The target is glutaredoxin from Bacillaceae.

Target sequence: MTEQNVVVYVSDNCSQCHELTAQLDRWGIEYTEKNISRHKAYTQEMQSHDIYGTPAVFINDYKILGFQKQRLRDALMVKGGRSVFQEKQPFFKKQ

Starting antibody Fv, numbered sequentially along each chain: VH: EVQLVQSGAEVKKPGASVKVSCKASGYTFTIYSIHWVRQAPGQGLEWIGGIRTNTGKTFYRRKFQGRVTMTADTSTSTVYMELSSLRSEDTAVYYCARRYSIFSFYFGYWGQGTLVTVSS VL: DVQVTQSPSSLSASVGDRVTITCRSSQSDDLLLGLNALSWYLHKPGKAPQLLIYEASKRASGVPDRFSGSGSGTDFTLTISSLQPEDFATYYCQQSYRRKATFGQGTKVEIK

A model of the two together, with the target as the first chain:
């Protein structure tokens, strides 16, 4: 069993970042927020995964660029144990 | 094993402040928010608020806004709750609690409780 | 703010009785995955609360199968099919909404 983690990369003055984190909050999801405007190391960290803009969401190894509400919901449903196989590591889409 | 260990009982006078600690272990501290729930004698459970430990962002019940401050120290995996301008009705057992999972807002892990008594 | 009302506030019962406690919230949850954001806790004096039911109907680890939860939207029920001596306690439902939690006022289950 691997420890589940949701990481969100955000930047200052980013309306889609605010919409995304507001939606995660409404869904009651715990997430680690990393602000690239305030920490240069987070920009390098994000770019090491071939991601060059915010917001970006990592659900473990699965990445979603921008605020894609339905993709985010679908990915979180699999990780949230809605699958018949409960707690199984779900499909990850690496990009 | 997830554990939350709280600081010991406190006796305070009206108008004072109290600061209760909650030391977490057995999991990655920054992944989960920590919440505080109290129970006054003869009363039900009352959620006070919570803190996202990775950012320090707080969420307080409006009743406590302005009197409560929560902080997190990631180097010691400890959350603190400070309640100011104490009144006799703040006498209660205070619990820290962690969510059961990152996907569900339920408290699966609880500290042992800290009795705070406010009396003249 | 979400308001959560339990019924009854207290009840008296005997070992072996079927006990039903209801919880009504002023707001339907809007949590991820269509999950019902309602949980039930058992609380005894001098001990920390214990999670019994999460996501309206799922038993937490180690909770006996005599405890069951049901309901959706704004109306939820906790049922104890055959009350045992250790089940005399106060029960709370808890709803979450927008990262804030609200407990019901509690239902004290006392020995008759």

All structures and binding outcomes here are computational estimates, and none has been measured.

## Heavy-chain 99, 102 and 103

With leucine in place of Arg99, histidine in place of Ile102 and lysine in place of Phe103, all in heavy-chain CDR-H3, predicted affinity falls sharply. Originally, Arg99 forms a salt bridge with target Glu30, Ile102 lies against target Gln4, Asn5 and Glu30, and Phe103 reaches target Leu76. The mutant cannot be placed reliably, perhaps because charge pairing and nonpolar packing are disturbed together.

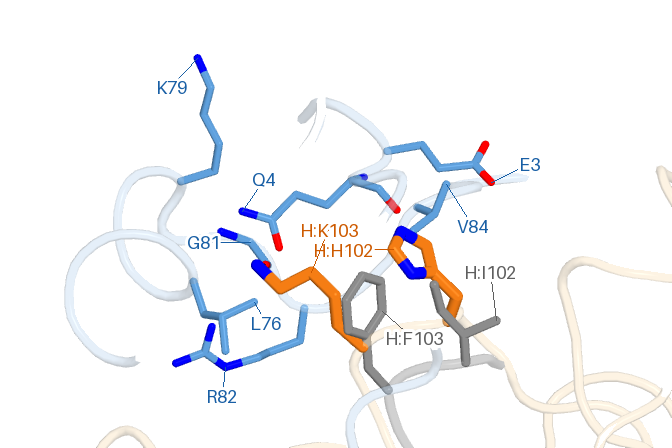
Heavy-chain His102 and Lys103 near target Gln4, Leu76 and Lys79, with old side chains gray, new ones orange and target residues blue. Only one of the repeated predictions is pictured each time, with dashes for its possible hydrogen bonds; the text counts only contacts that most of the models share.

## Heavy-chain 102

Histidine in place of heavy-chain Ile102, alone, ranks far lower than the working design. It keeps the backbone hydrogen bond to target Glu30 and adds bonds to the Gln4 and Glu30 backbones. However, the binder shifts, and heavy-chain Thr28 and Ile31 lose contacts with target Glu3, suggesting that a polar ring fits poorly here.

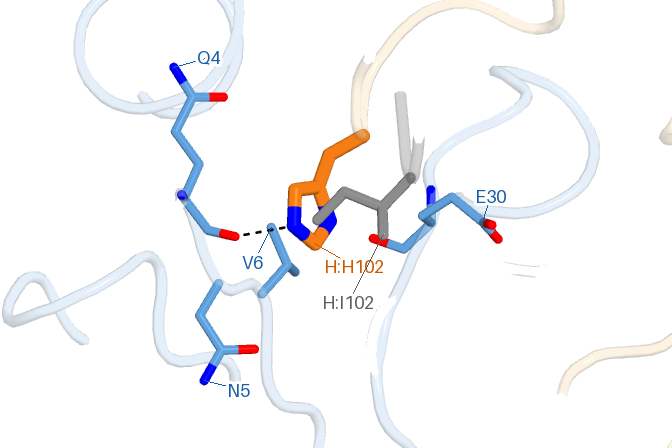
Histidine in place of heavy-chain Ile102, with target Gln4, Asn5 and Glu30.

## Heavy-chain 27 and 32, light-chain 34

Phenylalanine in place of heavy-chain Tyr27, with valine in place of both heavy-chain Tyr32 and light-chain Gly34, is predicted to be very harmful. The tyrosines only graze the target around Glu3, and the glycine has no stable contact. These contacts do not explain why the mutant lacks a reliable pose.

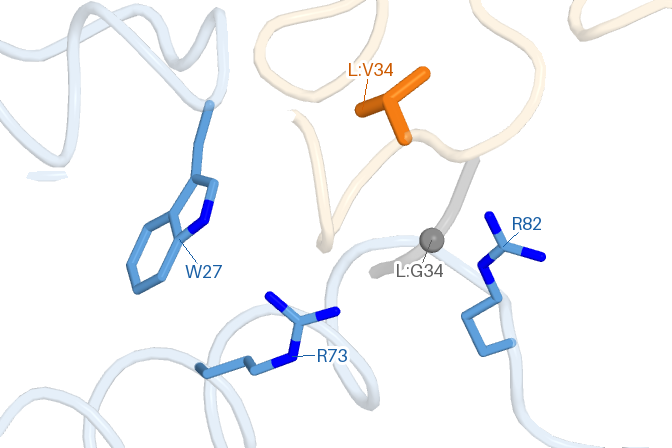
Light-chain Val34, overlaid on the earlier pose, near target Trp27, Arg73 and Arg82.

## Heavy-chain 28 and 52, light-chain 33

This mutant has methionine in place of heavy-chain Thr28, tyrosine in place of heavy-chain Arg52 and glycine in place of light-chain Leu33. Computed binding goes down steeply. The old residues respectively hydrogen-bond to target Glu3, pair with Asp25 and rest on Met77. No dependable pose emerges, and any of the swaps could be responsible.

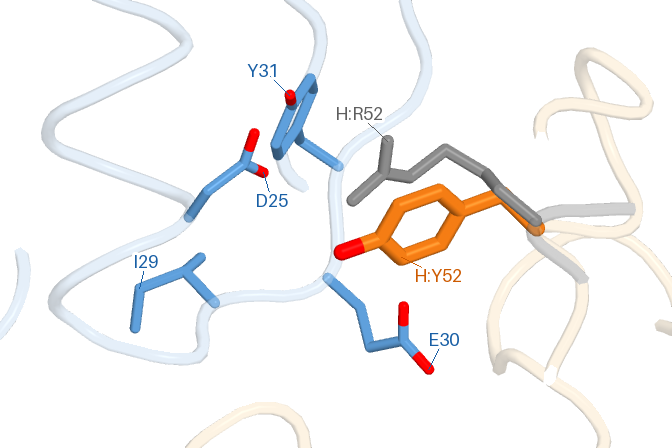
Heavy-chain Tyr52, overlaid on the earlier pose, near target Asp25 and Tyr31.

## Light-chain 33

Tyrosine in place of light-chain Leu33 is predicted to be harmless, but brings no gain and is not kept. Both side chains lean on target Met77 from CDR-L1, so an aromatic ring apparently serves as well as leucine against this nonpolar partner.

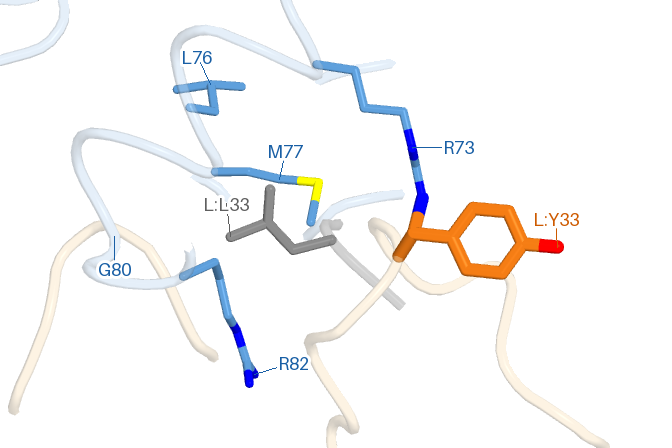
Tyrosine in place of light-chain Leu33, near target Leu76 and Met77.

## Heavy-chain 31 and 101, light-chain 34

Valine in place of heavy-chain Ile31, threonine in place of heavy-chain Ser101 and asparagine in place of light-chain Gly34 together rank worse. The shorter valine gives up isoleucine's packing against target Glu3 and Asn5, while neither other new residue holds a contact. That lost packing is a plausible cause, though it is not isolated.

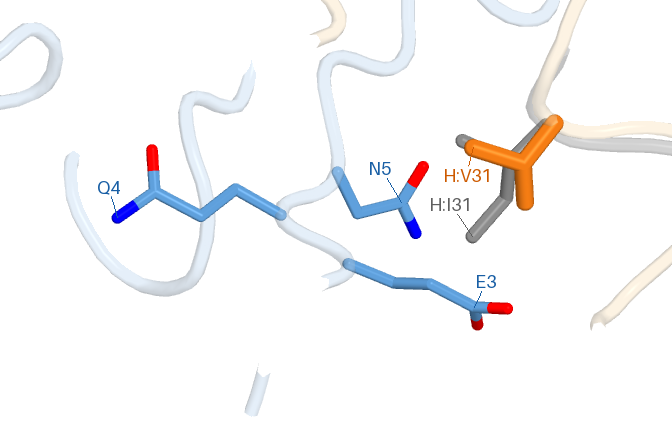
Valine in place of heavy-chain Ile31, beside target Glu3, Gln4 and Asn5.

## Light-chain 98

With glycine in place of light-chain Arg98, predicted affinity rises sharply. The CDR-L3 arginine sits close to target Arg26, whereas glycine only brushes target Asp25, Arg26 and Gly28. The gain probably comes from relieving repulsion between positive charges. This mutant becomes the working design.

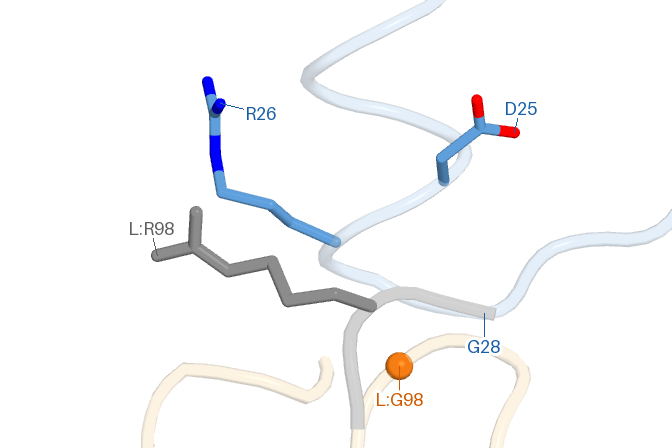
Glycine in place of light-chain Arg98, near target Asp25, Arg26 and Gly28.

## Heavy-chain 52, light-chain 54 and 99

Phenylalanine in place of both heavy-chain Arg52 and light-chain Tyr54, plus lysine in place of light-chain Arg99, ranks far worse. In the working design, Arg52 now pairs with target Glu33 and Arg99 with target Asp25 and Glu30, while framework Tyr54 skims target Phe85. The mutant's placement is uncertain. Phenylalanine cannot form a salt bridge, and lysine may not reproduce arginine's hydrogen bonds.

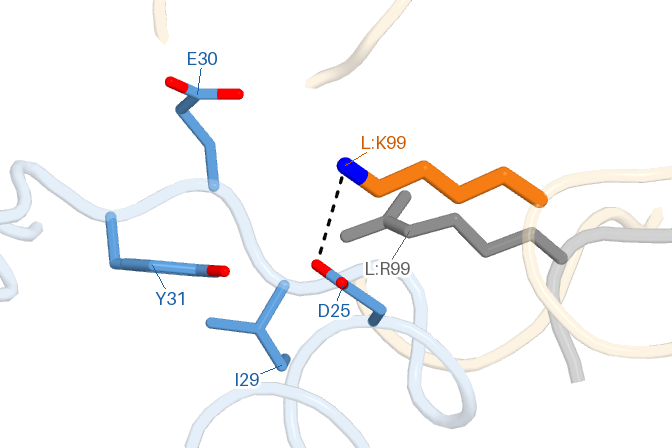
Lysine in place of light-chain Arg99, with target Asp25, Ile29 and Glu30.

## Heavy-chain 27, 33 and 57

The heavy chain receives alanine in place of Tyr27, glycine in place of Ser33 and asparagine in place of Lys57, and computed binding goes down. Glycine retains the backbone hydrogen bond to target Glu30 but lacks serine's side-chain bond. Heavy-chain Thr28 and Ile102 also lose hydrogen bonds to target Glu3 and Glu30, respectively. New contacts with target Thr32 and Phe91 apparently do not compensate.

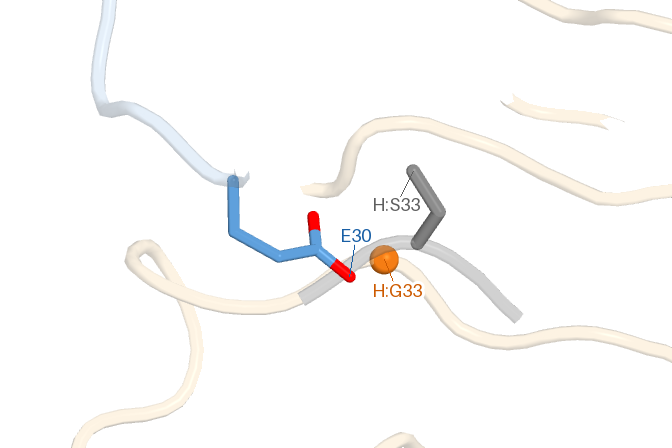
Glycine in place of heavy-chain Ser33, beside target Glu30.

## Heavy-chain 109

Methionine in place of heavy-chain Tyr109 ranks lower. Neither residue contacts the target consistently, yet the binder moves and heavy-chain Tyr100 loses its packing against target Glu87. Tyr109 may help hold CDR-H3 in position.

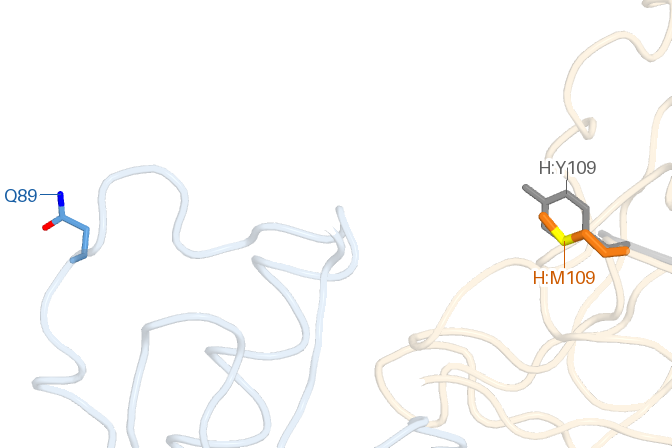
Methionine in place of heavy-chain Tyr109, with target Gln89.

## Heavy-chain 52 and 99, light-chain 55

Histidine in place of heavy-chain Arg52, glutamate in place of heavy-chain Arg99 and arginine in place of light-chain Glu55 are together predicted to be very harmful. Arg52 and Arg99 ordinarily bond to the target backbone at Tyr31 and Gly28, while Glu55 makes only glancing contact. No convincing pose is found, possibly because the heavy-chain swaps remove positive charge facing an acidic surface.

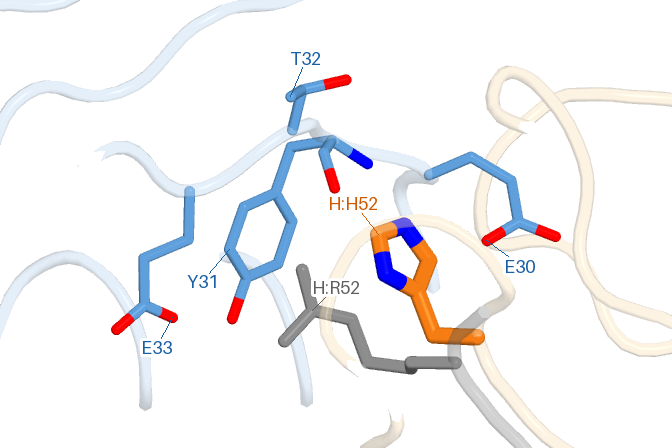
Heavy-chain His52, overlaid on the earlier pose, near target Tyr31 and Glu33.

## Heavy-chain 55

Asparagine in place of heavy-chain Thr55 leaves predicted affinity about level and is not adopted. Packing against target Glu33 dwindles to a light touch, suggesting that this CDR-H2 contact contributes little.

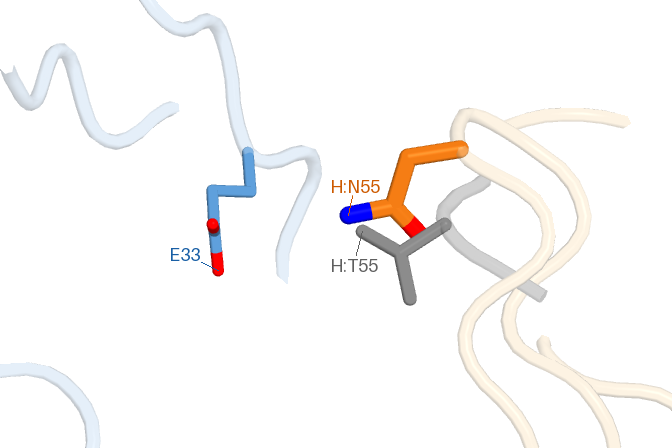
Asparagine in place of heavy-chain Thr55, beside target Glu33.

## Heavy-chain 101

With leucine in place of heavy-chain Ser101, predicted affinity falls steeply. Serine grazes target Val84 and leucine grazes target Glu87, so the contacts do not explain the loss. The loop may need a very small residue here.

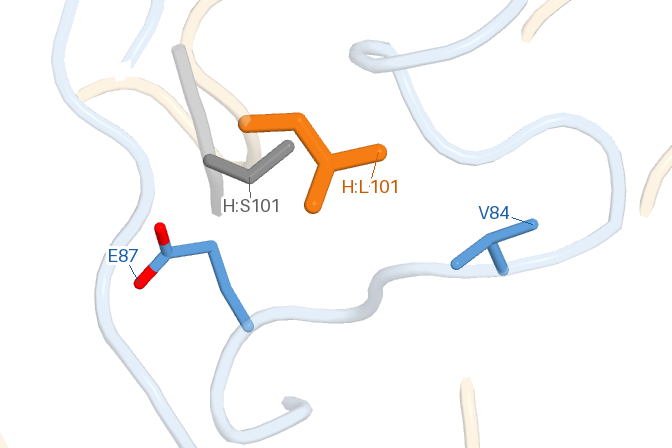
Leucine in place of heavy-chain Ser101, near target Val84 and Glu87.

## Heavy-chain 103

Leucine in place of heavy-chain Phe103 ranks about the same, and phenylalanine stays. The ring sits against target Val6, Leu76, Gly80 and Gly81, while leucine meets Ile29, Gly80 and Phe85. This largely nonpolar patch seems to accept either hydrophobic shape.

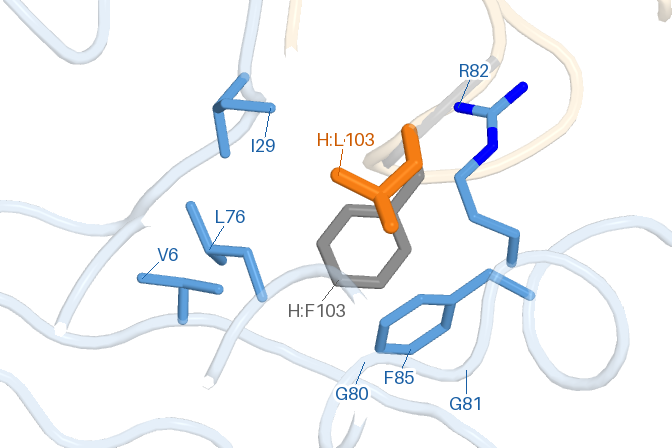
Leucine in place of heavy-chain Phe103, among target Val6, Ile29, Leu76 and Phe85.

## Heavy-chain 100 and 102, light-chain 29

This mutant combines glycine in place of heavy-chain Tyr100, valine in place of heavy-chain Ile102 and isoleucine in place of light-chain Asp29. Computed binding goes up, and all three swaps enter the working design. Glycine gives up packing against target Glu87 and Gln89, valine preserves the Gln4 and Glu30 contacts, and light-chain position 29 still has no stable partner. Heavy-chain Phe103 newly reaches target Ile59. A slimmer CDR-H3 may seat better, but no single swap can be credited.

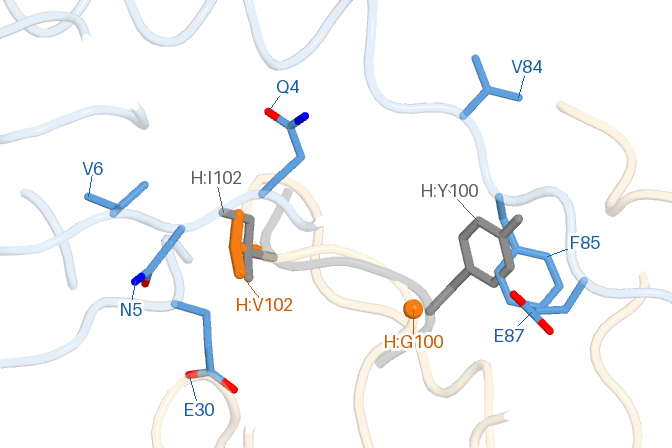
Heavy-chain Val102 and Gly100, with target Gln4, Glu30, Phe85 and Glu87.

## Heavy-chain 52, light-chain 61 and 99

Asparagine in place of heavy-chain Arg52, arginine in place of light-chain Ser61 and alanine in place of light-chain Arg99 rank far lower. Both original arginines pair with target Asp25 in the working design, and those salt bridges disappear. Asn52 bonds to the target Tyr31 backbone, while Arg61 finds no steady partner. The binder shifts and heavy-chain Lys57 pairs with Asp25, apparently an inadequate substitute.

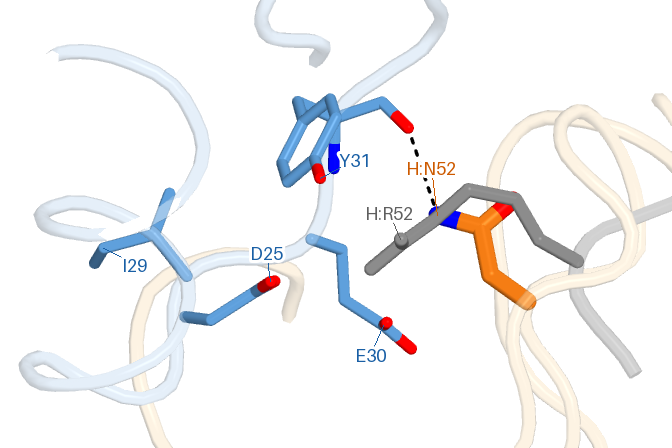
Asparagine in place of heavy-chain Arg52, near target Asp25 and Tyr31.

## Heavy-chain 31 and 99, light-chain 32

With serine in place of heavy-chain Ile31, lysine in place of heavy-chain Arg99 and threonine in place of light-chain Leu32, predicted affinity falls. Lysine keeps the hydrogen bond to target Gly28 and adds a salt bridge to Glu30. The loss may therefore lie with the smaller polar residues: Ser31 surrenders packing against target Glu3 and Asn5, and Thr32 against target Trp27 and Arg73.

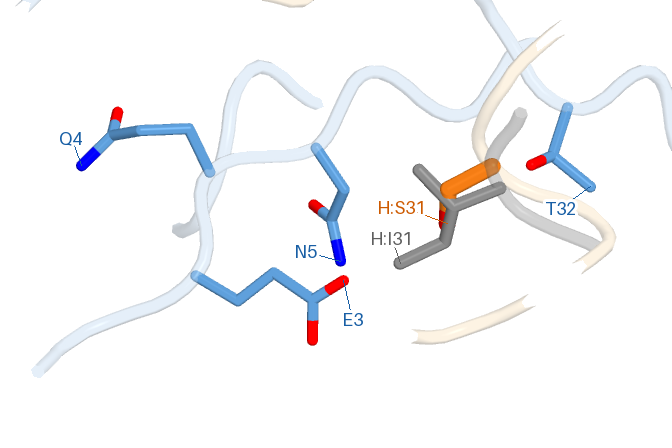
Serine in place of heavy-chain Ile31, near target Glu3, Asn5 and Thr32.

## The resulting design

The best design carries heavy-chain Gly100 and Val102 with light-chain Ile29 and Gly98, and ranks far higher than the start.

Its sequence: VH: EVQLVQSGAEVKKPGASVKVSCKASGYTFTIYSIHWVRQAPGQGLEWIGGIRTNTGKTFYRRKFQGRVTMTADTSTSTVYMELSSLRSEDTAVYYCARRGSVFSFYFGYWGQGTLVTVSS VL: DVQVTQSPSSLSASVGDRVTITCRSSQSIDLLLGLNALSWYLHKPGKAPQLLIYEASKRASGVPDRFSGSGSGTDFTLTISSLQPEDFATYYCQQSYGRKATFGQGTKVEIK

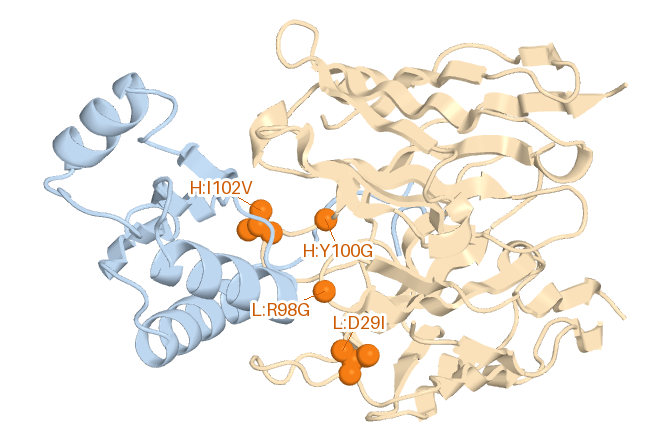
The whole final complex, with the target pale blue, the binder pale orange and side chains that differ from the start as orange spheres.

## What the predictions favor

The predictions favor a binder that meets the target's Asp25 to Glu33 stretch with well-placed positive charges and hydrogen bonds. Heavy-chain Arg52 and light-chain Arg99 pair with target Asp25, heavy-chain Arg99 bonds to the target Gly28 backbone, and heavy-chain Ser33 bonds to target Glu30. Nearby, heavy-chain Thr28 holds target Glu3. Every mutant replacing these residues ranks lower, although each also carries other swaps.

Nonpolar side chains supply much of the remaining modelled interface. Heavy-chain 102 suits isoleucine or valine, with its backbone bonded to target Glu30, and heavy-chain 103 accepts phenylalanine or leucine near target Gly80. Light-chain 33 takes leucine or tyrosine against target Met77. Heavy-chain Ile31 and light-chain Leu32 appear worth keeping at full size.

The predictions argue against arginine at light-chain 98 beside target Arg26, where glycine does far better. They also disfavor histidine at heavy-chain 102, despite its extra hydrogen bonds, and leucine at heavy-chain 101 or methionine at heavy-chain 109, where even residues with little direct contact seem to matter.